# An antibody Fv against a Mesorhizobium DUF6074 protein

The target was a DUF6074 family protein from Mesorhizobium, possibly just one domain of it. Its site was a helical surface mixing hydrophobic and charged side chains.

Target sequence: MSVSAFPVSRELSSVRIVADAIARLPNDEAAVLWDETAKHLLSVAIERGHDTDRARTEVVRFFDAVQRMRTTVSSK

Starting Fv: VH: QVQLVQSGAEVKKPGASVKVSCKASGYTFTDYYIHWVRQAPGQGLEWMGWINPKSGKTNFAQIFQGRVTLTRDTSISTAYMDLNRLKSDDTAVYYCARDLLTSDDNGDYAMDVWGAGTTVTVSS VL: DIQMTQSPSSLSASVGDRVTITCQASQDVFGFLNWYQQQPGKAPKLLIYDARTLQTGVPSRFSGSGSGTDFTFTISSLQPEDIGTYYCQQSFDKSTFGGGTKLEIK

Backbone model:
Amino acid sequence: MSVSAFPVSRELSSVRIVADAIARLPNDEAAVLWDETAKHLLSVAIERGHDTDRARTEVVRFFDAVQRMRTTVSSK
Amino acid sequence: QVQLVQSGAEVKKPGASVKVSCKASGYTFTDYYIHWVRQAPGQGLEWMGWINPKSGKTNFAQIFQGRVTLTRDTSISTAYMDLNRLKSDDTAVYYCARDLLTSDDNGDYAMDVWGAGTTVTVSS
Amino acid sequence: DIQMTQSPSSLSASVGDRVTITCQASQDVFGFLNWYQQQPGKAPKLLIYDARTLQTGVPSRFSGSGSGTDFTFTISSLQPEDIGTYYCQQSFDKSTFGGGTKLEIK
């Protein structure tokens, strides 16, 4: 068990990696990646000692950051 | 054979409490969360909460917070749902159900094995 | 709390028809979306989990799709034994069922 509860949403390199992968994929594969990434991040947050509410909040913040990165790239 | 066997029908007056049991067999009881779901006559399904039988940890729908207590006895592989301060609109069939994933995972997931339900009738 | 809006509340279809039921969540549930069938007098039965994964033993005429907040359940060719009420359920943040769709054969 992790003794440190670092927020998953603050890993900017992971946000960029996911945003880039989503941009390269067809919509149906992108949706699968989106959902599988969320499931994985939720498991990681629980392993790091976040309670369920905190873990969900971190997942939401992560994907808010991914979405912001996607809309910025798309507008260019 | 994986099975959940629930206690029999209950008739209660308003203000009383009810305790429904759910005995598991055919699998390792402590490995899977148990959910509780109710269904009022002619109505849809309503999730009440879950219990992790390994740790005893619980989680509840907001509307049941403070009225429902979920417990278990691991020595007899049995989960319990207590609902207090009963009202007539608590009349429903109460189901227990096993989570699809193991208790080492997030236990708020799909429900793959269901009990047959316990009818609780609340009337004056 | 995440609200689940299920449509339609009831529908009537003929054997062989394609049937579509939808669920909309009040926020992204990240594919934590499950589908159940409840036949009269019986407990619910899990059909699909993770939005699109068919449960073991469930016929392939049943399928699920969708992402984000919008999810669809499809029966490709309706059979007489498919009558009952269908429920979606989100399991991302606590659990919430949709209001149900009663399916009848005409």
């Amino acid at each position: 068990m992790s003794v440190s509860a670092f927020p998953v949403s603050r890993e900017l390199s992971s946000v960029r990696i996911v945003a880039d992968a989503i941009a390269r994929l067809p919509n149906d594969e992108a949706a699968v990646l989106w959902d599988e990434t969320a499931k994985h991040l939720l498991s990681v947050a629980i392993e790091r000692g976040h309670d369920t509410d905190r873990a969900r909040t971190e997942v939401v913040r992560f994907f808010d950051a991914v979405q912001r990165m996607r809309t910025t790239v798309s507008s260019k | 054979q994986v099975q959940l066997v629930q206690s029999g029908a209950e008739v209660k007056k308003p203000g009383a409490s009810v305790k429904v049991s759910c005995k598991a067999s055919g699998y390792t009881f402590t490995d899977y969360y148990i959910h509780w779901v109710r269904q009022a006559p002619g109505q849809g399904l309503e999730w009440m909460g879950w219990i992790n039988p390994k740790s005893g940890k619980t989680n509840f729908a907001q509307i049941f917070q403070g009225r429902v207590t979920l417990t278990r006895d691991t020595s007899i592989s049995t989960a319990y749902m207590d609902l207090n301060r009963l009202k007539s609109d608590d009349t429903a069939v109460y189901y227990c159900a096993r989570d699809l994933l193991t208790s080492d995972d997030n236990g708020d997931y799909a429900m793959d094995v269901w009990g047959a339900g316990t009818t609780v009738t609340v009337s004056s | 709390d995440i609200q689940m809006t299920q449509s339609p509340s009831s529908l009537s279809a003929s054997v062989g028809d394609r049937v579509t039921i939808t669920c909309q969540a009040s926020q992204d549930v990240f594919g934590f979306l499950n589908w159940y069938q409840q036949q009269p007098g019986k407990a619910p039965k899990l059909l699909i989990y993770d939005a699109r994964t068919l449960q073991t033993g469930v016929p392939s005429r049943f399928s699920g799709s969708g992402s984000g907040t919008d999810f669809t359940f499809t029966i490709s060719s309706l059979q007489p034994e498919d009558i009952g009420t269908y429920y979606c359920q989100q399991s991302f943040d606590k659990s919430t069922f949709g209001g149900g769709t009663k399916l009848e054969i005409k």

Numbering ran sequentially along each chain, and residues not labelled heavy-chain or light-chain belonged to the target. All structures and binding effects came from evaluating computer-modelled interfaces, and none was measured. Each step was compared with the incumbent, the best design up to that point.

## The light-chain loops

Step 1 made light-chain p.Phe32Leu and p.Asp50Tyr. The phenylalanine had rested against Lys39 and Leu42, and the aspartate had formed a salt bridge with Lys39. Predicted affinity decreased sharply, and the model found no reliable binding mode. Lys39 had lost both an aromatic neighbour and a countercharge, either of which may have mattered.

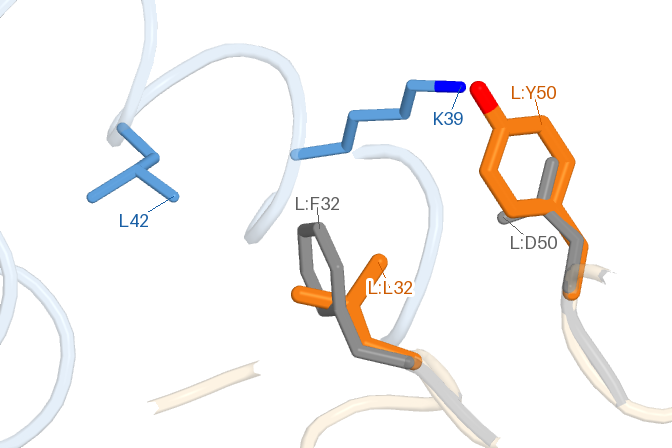
Light-chain p.Phe32Leu and p.Asp50Tyr near Lys39 and Leu42, laid onto the incumbent's pose, with old side chains gray, new ones orange and target residues blue. Here and below, any dashes link polar atoms that lie close in one sampled model; the discussion ignores those that don't recur across predictions.

Step 2 tried light-chain p.Asp28Thr and p.Gly31Ala. The aspartate had hydrogen-bonded to Trp34 while lying near the like-charged Asp35, to which the glycine's backbone had hydrogen-bonded. Computed binding went far down, leaving the placement uncertain. Threonine may have been a poorer partner for Trp34, or alanine may have disturbed the loop.

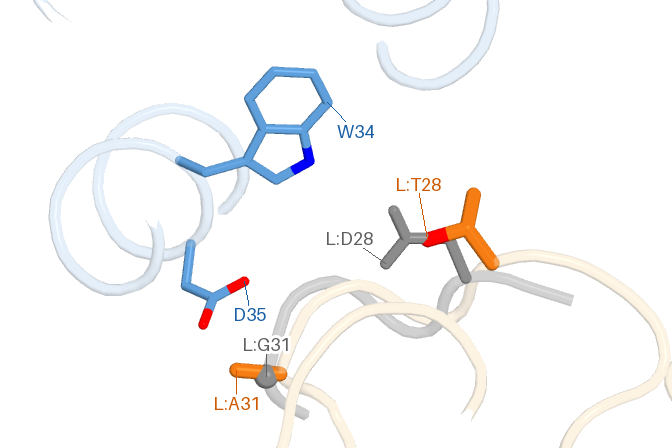
Light-chain p.Asp28Thr and p.Gly31Ala beside Trp34 and Asp35.

Step 3 combined light-chain p.Gly31Lys and p.Asp50Val, at the backbone contact with Asp35 and the salt bridge to Lys39. By the model, this variant was much less likely to bind, and its contacts could not be assigned. Removing an acid and adding a base near Lys39 plausibly created repulsion.

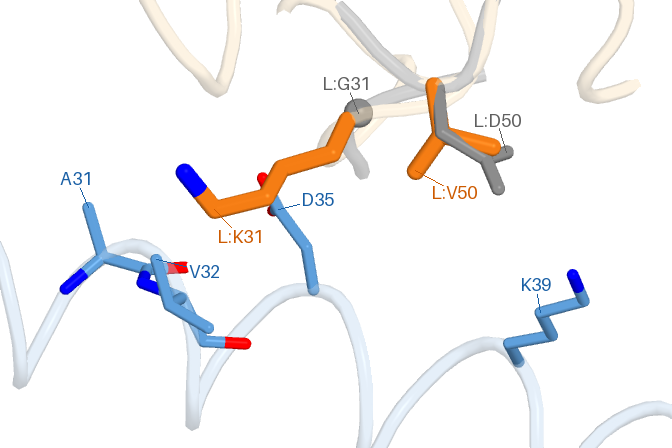
Light-chain p.Gly31Lys and p.Asp50Val laid onto the incumbent's pose, with Ala31, Val32, Asp35 and Lys39.

Step 4 made light-chain p.Asp28Phe, p.Phe30Val and p.Asp93Gln. These replaced, respectively, the hydrogen-bond partner of Trp34, a ring lying against Trp34, Ala38, Val59 and Phe63, and an acid that paired with Arg56 close to Asp53. The predicted effect was strongly negative, with no trustworthy complex. Valine probably filled the hydrophobic patch poorly, but two polar interactions were removed as well.

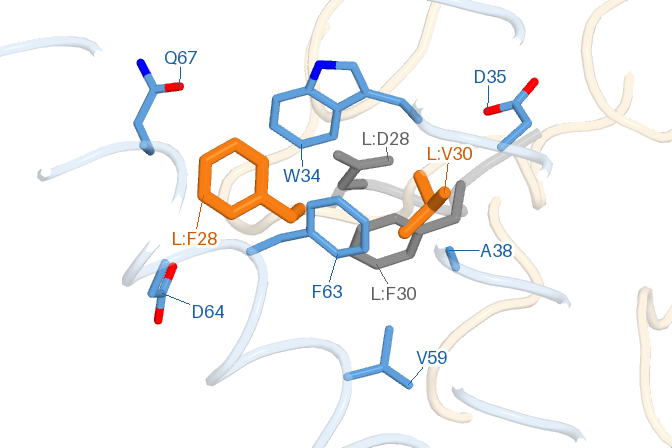
Light-chain p.Phe30Val and p.Asp28Phe among Trp34, Asp35, Ala38, Val59, Phe63, Asp64 and Gln67.

## CDR-H3 and the light-chain contacts

Step 5 paired heavy-chain p.Asp108Gly, where the aspartate had only grazed Arg56, with light-chain p.Asp28Glu, at the Trp34 hydrogen bond. Predicted affinity increased, and this variant became the incumbent. The glycine made no lasting contact. The glutamate kept the hydrogen bond while its charge moved away from Asp35, which gained a hydrogen bond from light-chain Ser67. The longer acid may have eased repulsion, although the glycine could also have helped by reshaping CDR-H3.

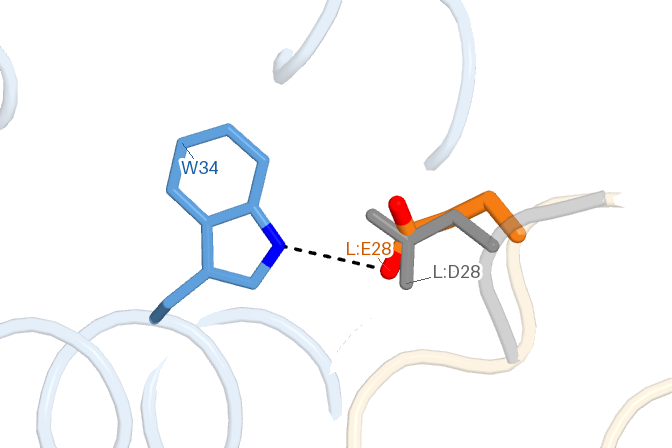
Light-chain p.Asp28Glu beside Trp34.

Step 6 tested heavy-chain p.Asn106Glu and p.Asp112Gly. The asparagine had leaned on Ile46 in the incumbent, whereas the aspartate had no stable target contact. Computed binding was essentially unchanged, so the incumbent stayed. The glutamate merely brushed Ile46 and Thr52, and the glycine remained out of contact, suggesting that little had been gained or lost.

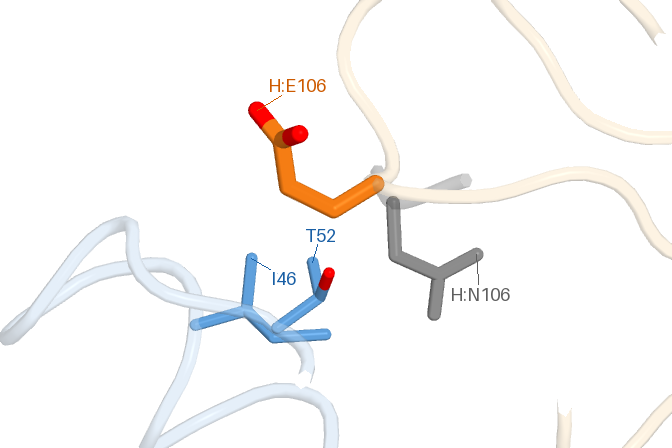
Heavy-chain p.Asn106Glu near Ile46 and Thr52.

Step 7 joined heavy-chain p.Asn106Leu, next to Ile46, to light-chain p.Phe30Ser and p.Asp93Tyr, at the hydrophobic patch around Trp34 and the Arg56 salt bridge. Predicted affinity fell steeply, and the Fv could not be placed with confidence. Leucine seemed a reasonable neighbour for Ile46, so the two light-chain positions, both also altered in step 4, were the likelier causes.

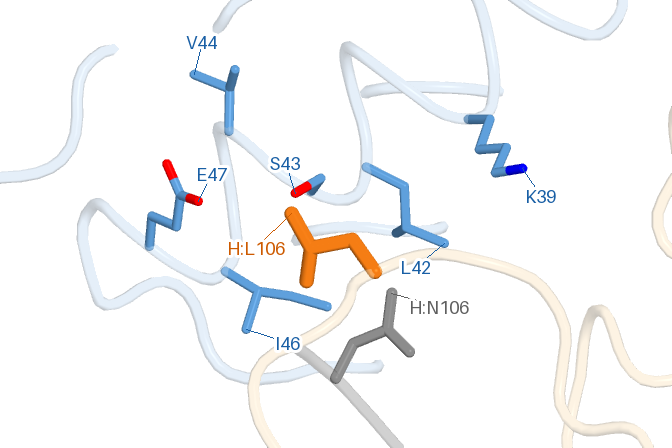
Heavy-chain p.Asn106Leu laid onto the incumbent's pose, with Lys39, Leu42, Ser43, Val44, Ile46 and Glu47.

Step 8 made heavy-chain p.Asp105Met, p.Asn106Glu and p.Gly107Ile. Of the old residues, only the asparagine had consistently touched the target, at Ile46. By the model, the variant was more likely to bind, and it replaced the incumbent. The methionine met Ile46, the glutamate lay against Thr52 with a backbone hydrogen bond to Arg56, and the isoleucine contacted Leu42, Thr52 and Arg56.

Light-chain Phe30 also reached Val60, although light-chain Ser67 lost its hydrogen bond and light-chain Glu28 came close to Asp35. Because the same heavy-chain glutamate had brought no evident gain in step 6, added hydrophobic burial was the likeliest explanation, though no substitution was isolated.

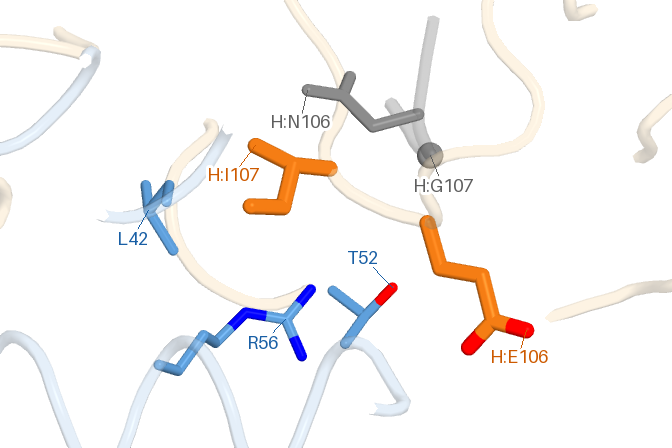
Heavy-chain p.Asn106Glu and p.Gly107Ile with Leu42, Thr52 and Arg56, the old binder laid onto the new pose.

Step 9 tried heavy-chain p.Ile107Thr and light-chain p.Arg52Lys. The isoleucine had nestled among Leu42, Thr52 and Arg56, and the arginine had touched Val32 and formed a salt bridge with Asp35. The predicted effect was large and negative, and no dependable pose emerged. Threonine offered less nonpolar surface, while lysine kept the charge but lacked arginine's reach and forked hydrogen-bonding group. Either could have contributed.

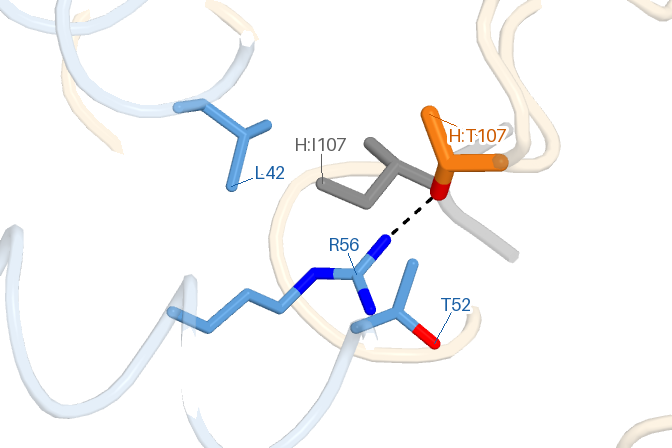
Heavy-chain p.Ile107Thr beside Leu42, Thr52 and Arg56.

## Around the salt bridges

Step 10 combined heavy-chain p.Asp99Asn, at a position without lasting target contact, and light-chain p.Asp50Glu, at the Lys39 salt bridge. Computed binding went up, and both were carried forward. The asparagine stayed away from the target, and the glutamate preserved the bridge. Heavy-chain Met105 gained contact with Leu42, and heavy-chain Glu106 hydrogen-bonded to Thr52. The longer acid may have allowed better seating, or neutralising the heavy-chain aspartate may have settled CDR-H3.

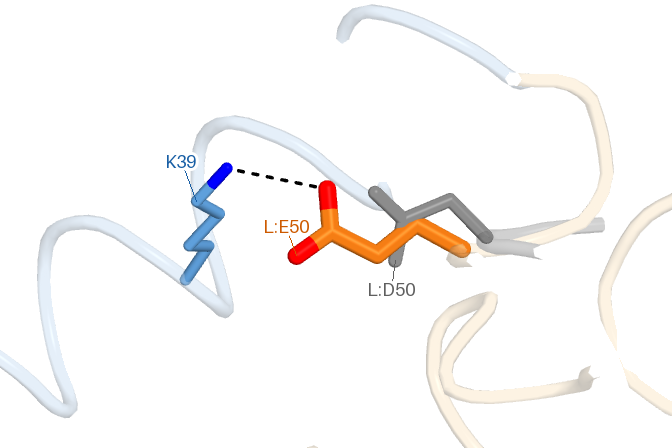
Light-chain p.Asp50Glu beside Lys39.

Step 11 made light-chain p.Phe92Leu and p.Asp93Gly. The phenylalanine had covered Arg56 and Val60, with a backbone hydrogen bond to Arg56, and the aspartate had paired with that arginine's charge. The model rated the variant far less likely to bind. Leucine retained only its packing against Arg56, glycine scarcely reached Thr52, and heavy-chain Met105 left Leu42 and Ile46. Weakening the hold on Arg56 apparently loosened the neighbouring heavy-chain loop too.

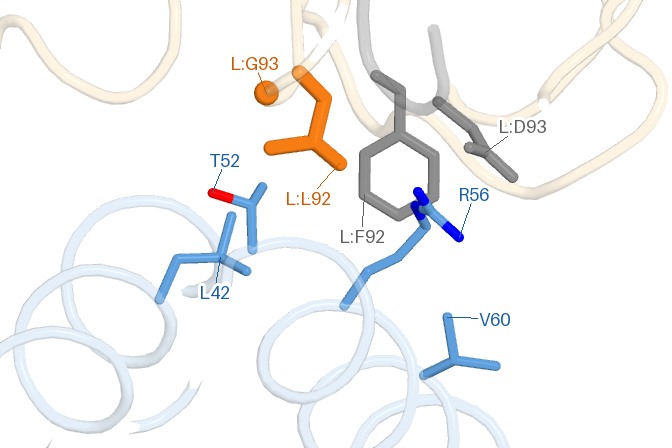
Light-chain p.Phe92Leu and p.Asp93Gly with Leu42, Thr52, Arg56 and Val60.

Step 12 introduced light-chain p.Glu28Met, p.Arg52Leu and p.Asp93Pro, whose old residues had bonded to Trp34, Asp35 and Arg56, respectively. Predicted affinity decreased greatly, and the binding mode was left unresolved. None of the nonpolar replacements could reproduce those polar interactions, which probably accounted for the drop.

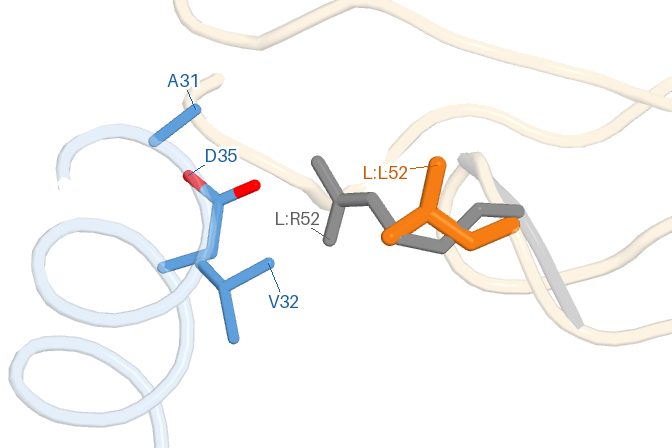
Light-chain p.Arg52Leu laid onto the incumbent's pose, near Ala31, Val32 and Asp35.

## Around CDR-L1

Step 13 tested light-chain p.Glu28Pro and p.Gly31Leu, at the hydrogen bonds to Trp34 and Asp35. The predicted effect was negative. Proline made no persistent contact, and light-chain Arg52 slipped off Val32. Leucine, however, kept the backbone hydrogen bond and lay against Asp35 and Lys39, so a side chain could fit there in the model. The lost bond to Trp34, or an altered loop shape, may have outweighed that added packing.

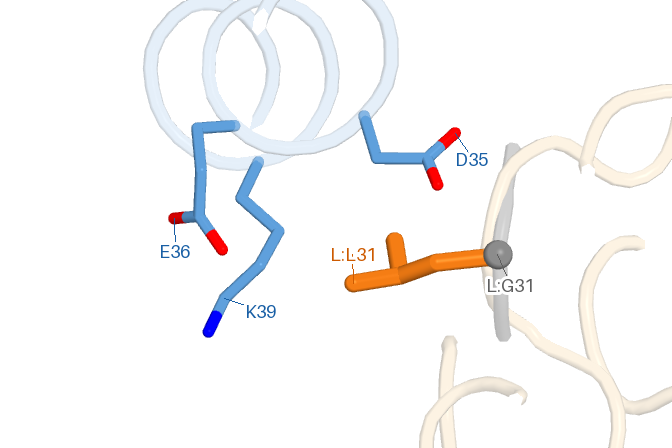
Light-chain p.Gly31Leu among Asp35, Glu36 and Lys39.

Step 14 paired heavy-chain p.Asp104Asn, previously without a stable contact, with light-chain p.Phe32Tyr, at the ring against Lys39 and Leu42. Predicted affinity held about level, and the incumbent was retained. Tyrosine kept both contacts, suggesting that either ring suited the position. The asparagine skimmed Ile46 and Thr52, while heavy-chain Met105 lost Leu42 and Ile46, so the methionine's contacts appeared dispensable or replaceable.

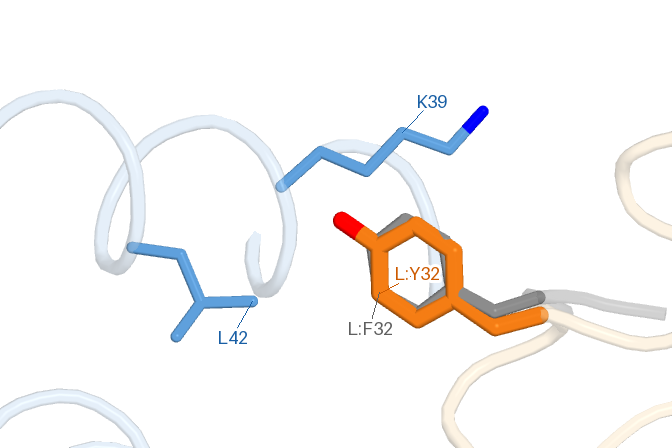
Light-chain p.Phe32Tyr beside Lys39 and Leu42.

Step 15 made light-chain p.Gly31Thr, p.Arg52Met and p.Asp93Leu. The glycine and arginine had both engaged Asp35, and the aspartate had engaged Arg56. Computed binding went down heavily, with no convincing arrangement of the complex. Removing two salt bridges was the probable cause, although the branched threonine may also have strained the loop.

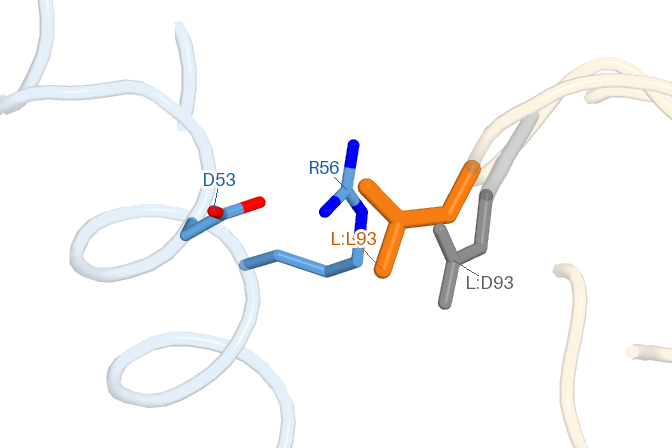
Light-chain p.Gly31Thr's companion substitution, light-chain p.Asp93Leu, laid onto the incumbent's pose near Asp53 and Arg56.

## The whole interface

The best design came from step 10. It carried heavy-chain p.Asp99Asn, p.Asp105Met, p.Asn106Glu, p.Gly107Ile and p.Asp108Gly, with light-chain p.Asp28Glu and p.Asp50Glu. By the model it was far more likely to bind than the start, although its interface was predicted with only moderate confidence.

Final Fv: VH: QVQLVQSGAEVKKPGASVKVSCKASGYTFTDYYIHWVRQAPGQGLEWMGWINPKSGKTNFAQIFQGRVTLTRDTSISTAYMDLNRLKSDDTAVYYCARNLLTSDMEIGYAMDVWGAGTTVTVSS VL: DIQMTQSPSSLSASVGDRVTITCQASQEVFGFLNWYQQQPGKAPKLLIYEARTLQTGVPSRFSGSGSGTDFTFTISSLQPEDIGTYYCQQSFDKSTFGGGTKLEIK

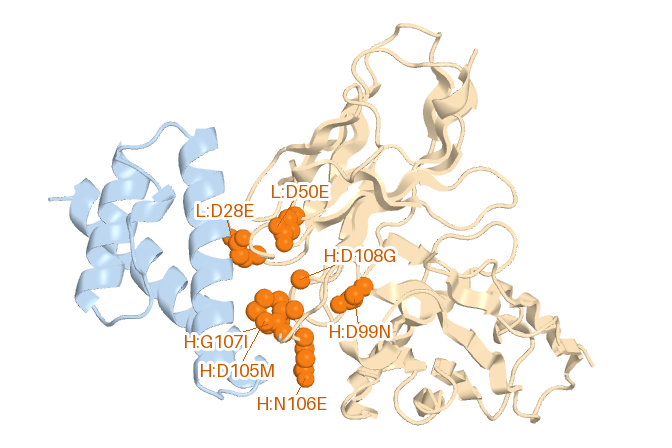
The final complex, with the target pale blue, the binder pale orange and side chains differing from the start as orange spheres.

Every step changed several residues, so preferences at single positions remained inferences. The predictions favoured light-chain aromatics at position 30 for the patch around Trp34 and Phe63, at 32 for Lys39 and Leu42, and at 92 for Arg56 and Val60. Around these they favoured light-chain acids at 28 for Trp34, at 50 for Lys39 and at 93 for Arg56, with arginine at 52 and glycine at 31 facing Asp35. On the heavy chain, they favoured hydrophobic residues at 107 and, less certainly, 105, covering Leu42 and Ile46, with glutamate at 106 beside Thr52.

The changes to avoid, by these predictions, were shrinking the aromatic rings, removing the charges that paired with the target, and replacing light-chain Gly31 or Arg52, even with lysine in the arginine's case.